A nanobody against a bacterial peptidase A2 domain

The target was a bacterial protein containing a peptidase A2 domain. Its site spanned a short helix, several strands and neighboring loops, mixing hydrophobic side chains with exposed backbone and charged residues.

Target sequence: MKISVPFKKLGPDDIQRPWLPVTIINPHAGKKIKILGLIDTGADECALPSYYASILGHSLKSGFKKVINTGNGRTIAYSHTVKIIVGNFVIQKTLIDFMPKLSVPLLGMKSFLANFVLTIDYRRQILTLRK

Starting nanobody: QVQLQESGGGLVQAGGSLRLSCAASRSVYSFNLMNWYRQPPGMQRELVATIPKHASPNYADSVKGRFTISRDRARNTVYLQMNSLKPEDTGVYYCNAEYSPRMSDNKKNYWGQGTQVTVSS

Folding the sequences together gives this model.
């Protein structure tokens, strides 16, 4: 499996960044959403803004509550089980964090990036994932 | 500092269509989340449609397949196209936008003043 996408600029104040299209699925409810996630090798887990939990049919606070240390101090996350689809590759039943103070979907190490060989070519502005 | 102005409400017969507009004083692509809410008579305000910056639109079950949220970069406007209207869709419709840095306690929310939609049977 190989996926290559160009960097994108998503808003007027943004720069070109390695956004990756993925589908997030609640495996129990079957609800799903297509997102652009930012590649973040500095994040332990994938993380979504908390309003995605209700879209997916998760009760936010029924997830596993944890405290995450960030550059801005400590914040709260609620972990829920999801399925993640990227291209034709499927990551079954993995935990990701839903965070009330987060505004950007992040694709982190344990639940996502560790499955792939990641290449970020900043000169060509191309993001590549290989299995 | 951000202003949101709704328009396009009115009286319509059941089965009709309306398009609501929410004009913003800044680019509608600068907000992390833009929403339409409605407040039916005598009831609490409820979320109708959501368009996140980083995801596809999403809708309340009661309006799926009938309503469509969209953004127009050139006009700095968010639309709610409402088709197959029902008396139950009657209410005041509010535009809402959310902005925050990637991780922040300084989340800002902006609301319009609302526009009345009345669907007669």

All structures and outcomes described here were computed, and none was measured in an experiment. Numbering runs sequentially along each chain, without an antibody scheme.

In the starting nanobody, CDR1 touched the target's P12, Y51 and S103. CDR2 made backbone hydrogen bonds with the target's K34 and L36, while CDR3 followed the target loop from M99 to L106. This nanobody served as the initial working design. Every edit was made in the binder, and each mutant was built from the working design and compared with it.

The mutant carrying S27E in CDR1 and P101R in CDR3 ranked better. Both positions kept their contacts, E27 lying against the target's P12 and R101 hydrogen-bonding through its backbone to the target's S103. Elsewhere, binder S56 gained a hydrogen bond to the target's K34 backbone, and binder R102 left the target's L106. Removing proline may have relaxed CDR3, but the contacts offered no clear explanation. Both edits were carried forward.

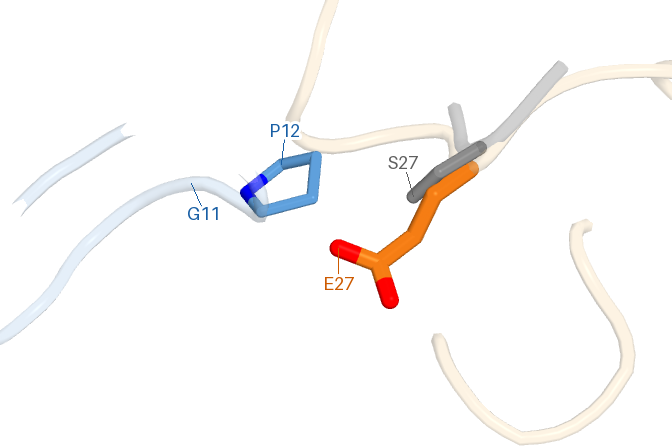
S27E beside target G11 and P12, with the old side chain gray, the new one orange and target residues blue. Only one of the repeated predictions is pictured each time, with dashes for its possible hydrogen bonds; the text counts only contacts that most of the models share.

H54F in CDR2 with M103I in CDR3 ranked far worse, and no reliable pose emerged. Binder H54 had nestled against the target's W19, V104 and P105 and bonded to the L36 backbone, while M103 had covered the target's M99, K101 and L102. Phenylalanine lacks histidine's polar nitrogens, and isoleucine is less pliable than methionine, so either could have spoiled the fit.

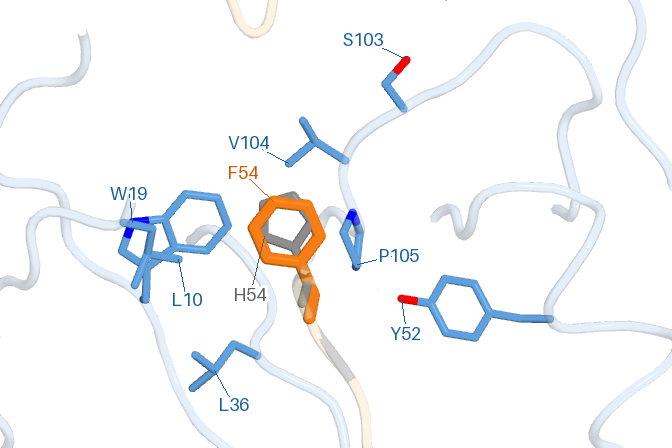
H54F among target W19, L36, V104 and P105.

With R102E and S104D in CDR3, the mutant underperformed in silico. Binder R102 had hydrogen-bonded through its backbone to the target's S103 and touched V104, although it lay near the like-charged R17. Glutamate lost those contacts and met another like charge, the target's D14. Binder D104 also lost serine's backbone bond to the target's K101. New contacts from binder S100 and K107 apparently did not compensate.

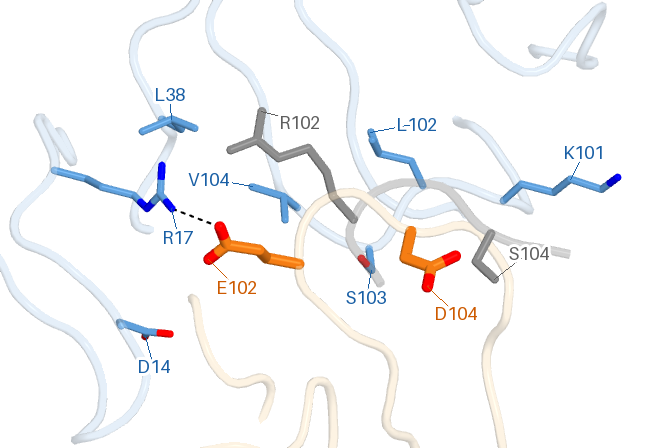
R102E and S104D with target D14, R17, K101 and S103.

The CDR3 pair S100L and M103E ranked far worse. Binder L100 reached the target's K101, but E103 found no lasting partner where methionine had covered the target's M99, K101 and L102. Binder R101 also lost its bond to the target's S103. A charged carboxylate probably suited this largely nonpolar patch poorly, though its effect was not isolated.

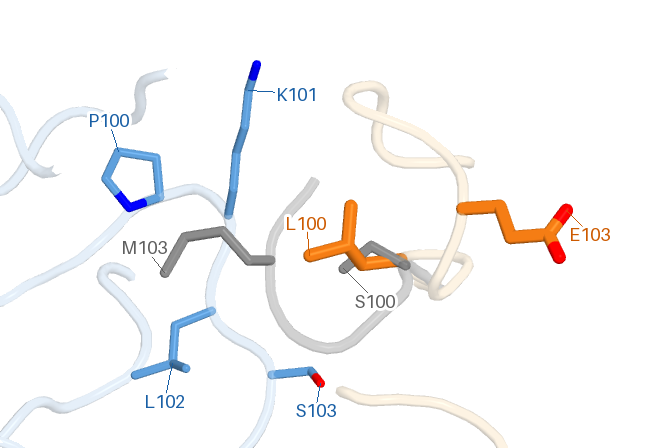
M103E and S100L near target P100 to S103, with the old binder laid onto the new pose.

E27D in CDR1 and K53N in CDR2 together underperformed by a wide margin. Binder D27 still touched the target's P12, and N53 lay more closely against the target's L10 than lysine had. The pose shifted, however: binder H54 left the target's W19 and hydrogen-bonded to Y52, while binder P52 lost the target's Y51 and Y52. The new contacts seemingly could not replace the original seating of CDR2.

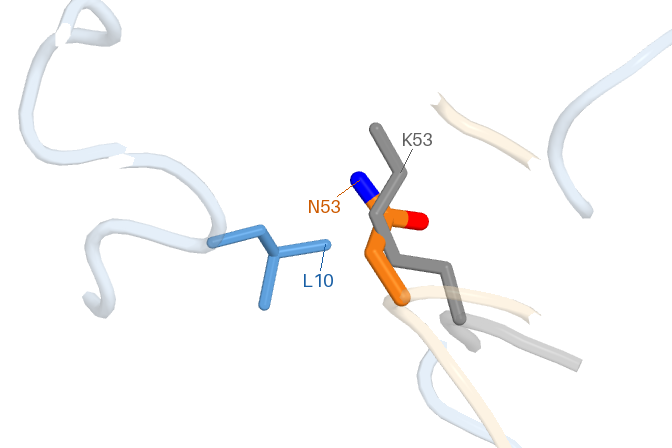
K53N beside target L10.

A mutant combining S56T in CDR2 with S100T and R102Y in CDR3 ranked far worse. Binder T56 kept the backbone pairing with the target's K34 but lost serine's additional bond, and T100, like serine, only grazed the target's S103. Binder Y102 touched the target's V104 without arginine's backbone bonds to S103, and binder M103 slipped off the target's M99 and K101. Loosening of CDR3 was a plausible cause.

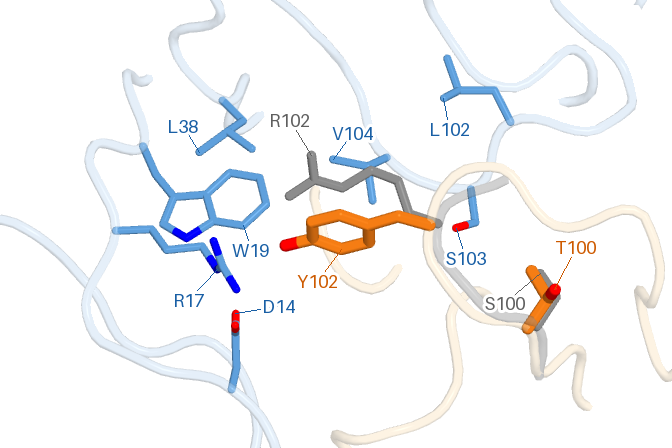
R102Y and S100T near target R17, L38, S103 and V104.

Y29N in CDR1 with R102W in CDR3 outperformed the working design in silico. Binder N29 replaced tyrosine's packing against the target's L10 with a hydrogen bond to that residue's backbone. Binder W102 spread across the target's R17, L38 and V104 and, unlike the earlier glutamate and tyrosine, preserved the backbone bonds to S103. The broad, neutral indole probably added packing while relieving repulsion from R17. Both edits were kept, their separate contributions unknown.

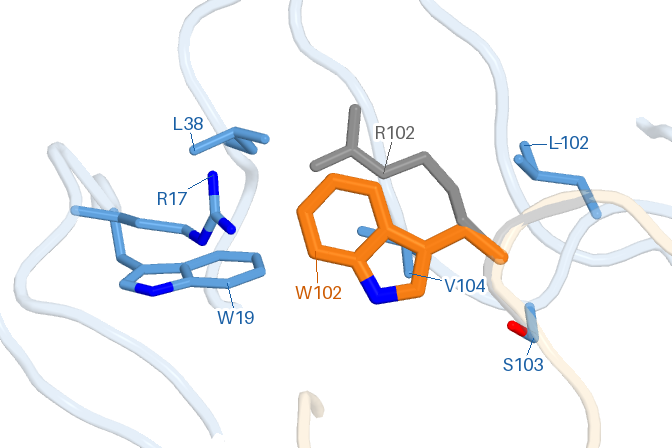
R102W with target R17, L38, S103 and V104.

Introducing S100D and S104E into CDR3 gave a far worse ranking. Binder D100 pressed closer to the target's S103, but E104 lost the backbone bond to the target's K101, as aspartate had. Binder R101 and W102 each lost a backbone bond to the target's S103, and W102 left R17. Even beside a target lysine, the added acids appeared to disrupt the pairing of the loops.

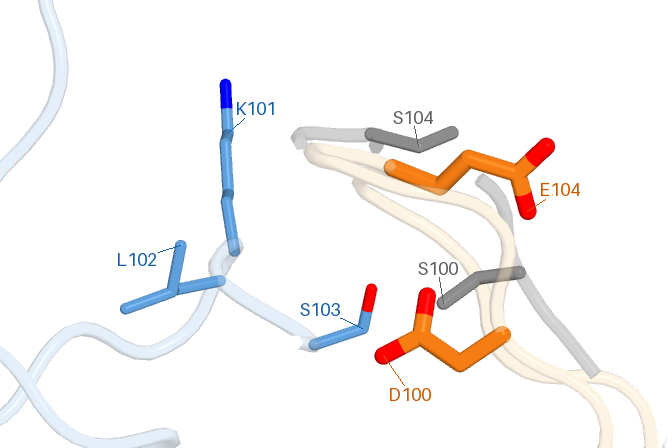
S104E and S100D alongside target K101, L102 and S103.

The mutant with S30V in CDR1, S56D in CDR2 and Y99W in CDR3 ranked better. Binder V30 offered a more hydrophobic surface to the target's P12, which serine had also touched. Binder D56 kept the backbone pairing with the target's K34 but gave up the additional bond, and position 99 made no persistent target contact before or after. A salt bridge appeared between binder R26 and the target's D13. The gain may have come from CDR1, but no edit could be singled out. All three entered the working design.

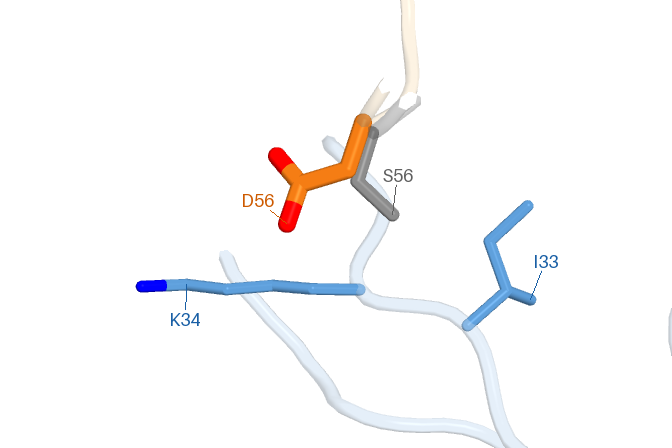
S56D next to target I33 and K34.

W102R and M103L in CDR3 underperformed heavily in silico. The restored arginine kept the backbone bonds to the target's S103 and the contact with V104, but lacked tryptophan's packing against R17 and L38. Binder L103 held the target's K101 and L102 while exchanging M99 for T70. The result was consistent with a preference for tryptophan, although the leucine could also have been responsible.

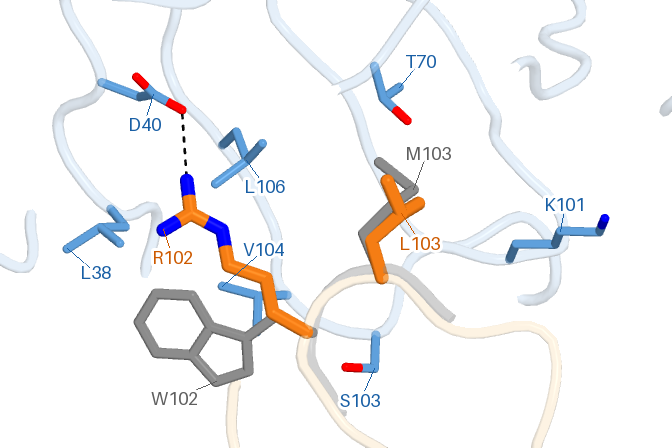
W102R and M103L with target L38, T70, K101 and V104.

The adjacent CDR2 edits H54R and A55Y ranked far worse, leaving the binder's placement uncertain. Histidine had sat against the target's W19, V104 and P105, and alanine against its I33, I35 and Y52. Larger side chains may have crowded these hydrophobic surroundings and the backbone bond to the target's L36.

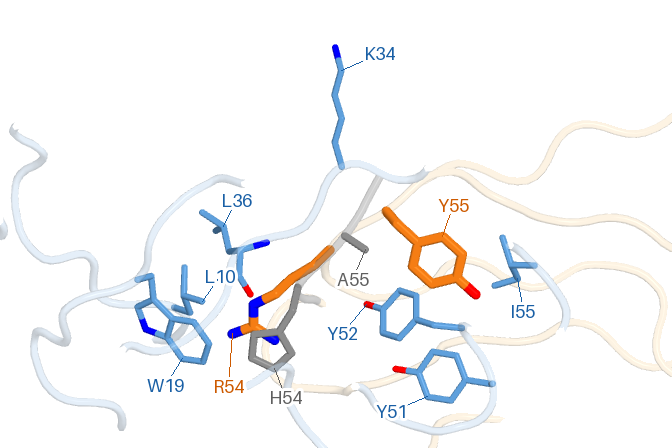
H54R and A55Y near target W19, L36 and Y52.

L33I in CDR1 with A55V in CDR2 also ranked far worse, and the complex could not be modelled with confidence. Binder L33 had rested on the target's Y51, close to where A55 met the target's I33, I35 and Y52. Both replacements were hydrophobic but branched near the backbone. Together with the tyrosine result, this suggested little spare room at position 55, without proving it.

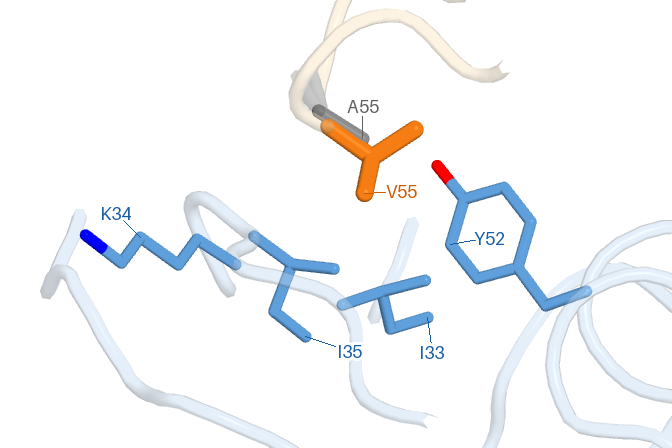
A55V among target I33, I35 and Y52.

The CDR1 mutant E27R with N32G fell far below the working design and yielded no dependable pose. Binder E27 had touched the target's P12, and N32 had only brushed the target's S103. Such modest contacts did not explain the outcome, though charge reversal or glycine's flexibility might have altered the loop.

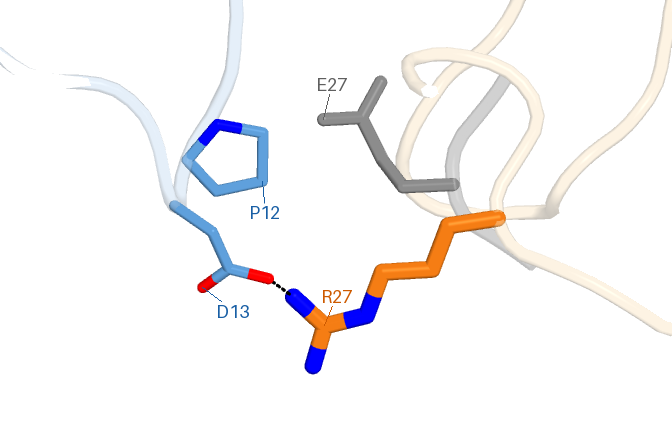
E27R near target P12 and D13.

D56Y in CDR2 with K107N in CDR3 underperformed severely, with no trustworthy binding arrangement predicted. Binder D56 had paired with the target's K34 backbone, and K107 had hydrogen-bonded to the target's P100 backbone. A bulky ring might have disturbed the former contact, and asparagine might have been too short for the latter.

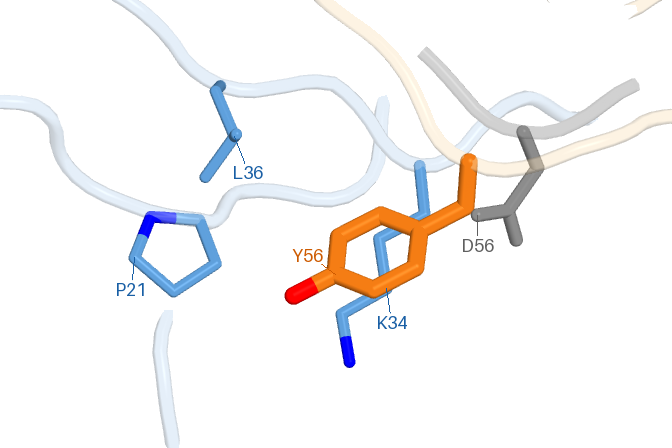
D56Y with target P21, K34 and L36.

For D105S and K107I in CDR3, the ranking was far worse. Both new side chains touched the target's K101, but serine lost aspartate's salt bridge to it, and isoleucine could not make lysine's hydrogen bond to the target's P100. Binder M103 also left the target's K101. Simple packing seemed a poor substitute for these polar interactions.

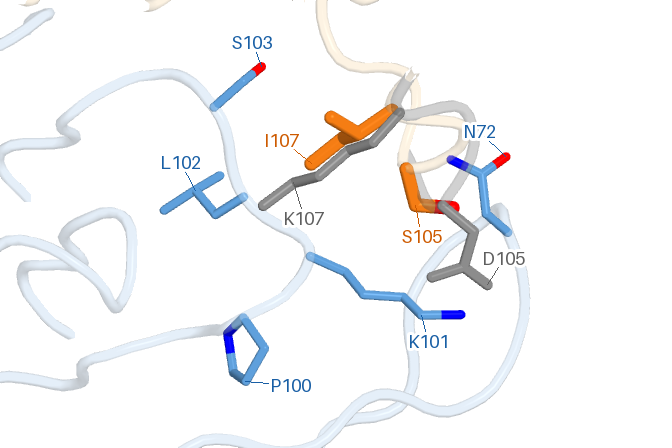
D105S and K107I near target P100 and K101, with the old binder laid onto the new pose.

S100K with K107F in CDR3 ranked worse. Binder K100 touched the target's K101 and S103 and took over the hydrogen bond to the P100 backbone, while F107 made no stable contact. Retaining that bond may explain why the decline was smaller than with other replacements of K107, although the accompanying edits differed.

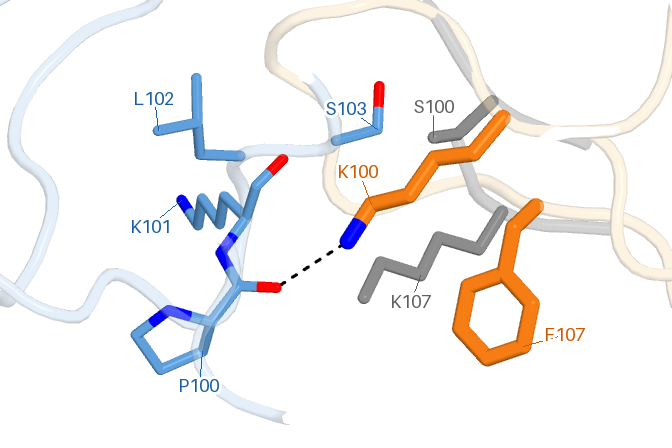
S100K and K107F beside target P100, K101 and S103.

The best design overall carried S27E, Y29N, S30V, S56D, Y99W, P101R and R102W. It ranked far better than the starting nanobody, and its interface was predicted with confidence.

Final nanobody: QVQLQESGGGLVQAGGSLRLSCAASREVNVFNLMNWYRQPPGMQRELVATIPKHADPNYADSVKGRFTISRDRARNTVYLQMNSLKPEDTGVYYCNAEWSRWMSDNKKNYWGQGTQVTVSS

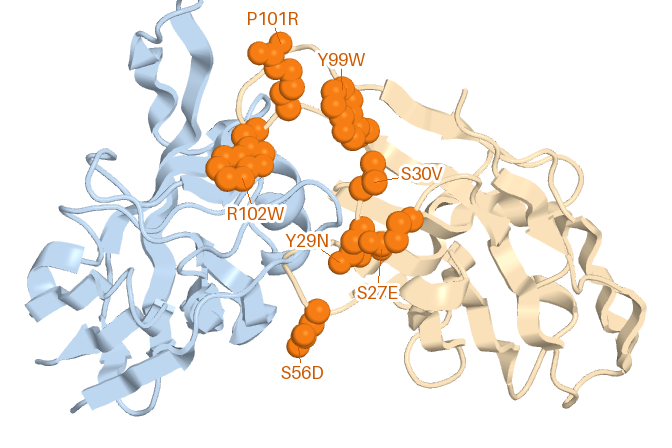
The final complex, with the target pale blue, the binder pale orange and side chains differing from the start shown as orange spheres.

For this target, the predictions favored a binder that paired with exposed backbone through both CDR2 and CDR3, although every preference was inferred from combined edits. In CDR2, that meant histidine at 54 against the target's W19, a small alanine at 55, and serine or aspartate at 56 beside the target's K34. In CDR3, it meant a broad tryptophan at 102 over the target's R17, L38 and V104, a flexible methionine at 103, and serines at 100 and 104. Binder D105 supplied an acid for the target's K101, and K107 a long hydrogen-bond donor for its P100 backbone. CDR1 contributed E27 and V30 against the target's P12, polar N29 at L10, R26 opposite D13, and L33 on Y51. The predictions disfavored added bulk at binder positions 54 to 56, acids at 100 and 102 to 104, and changes that bought new side-chain contacts at the expense of backbone pairing with the target's K101 and S103.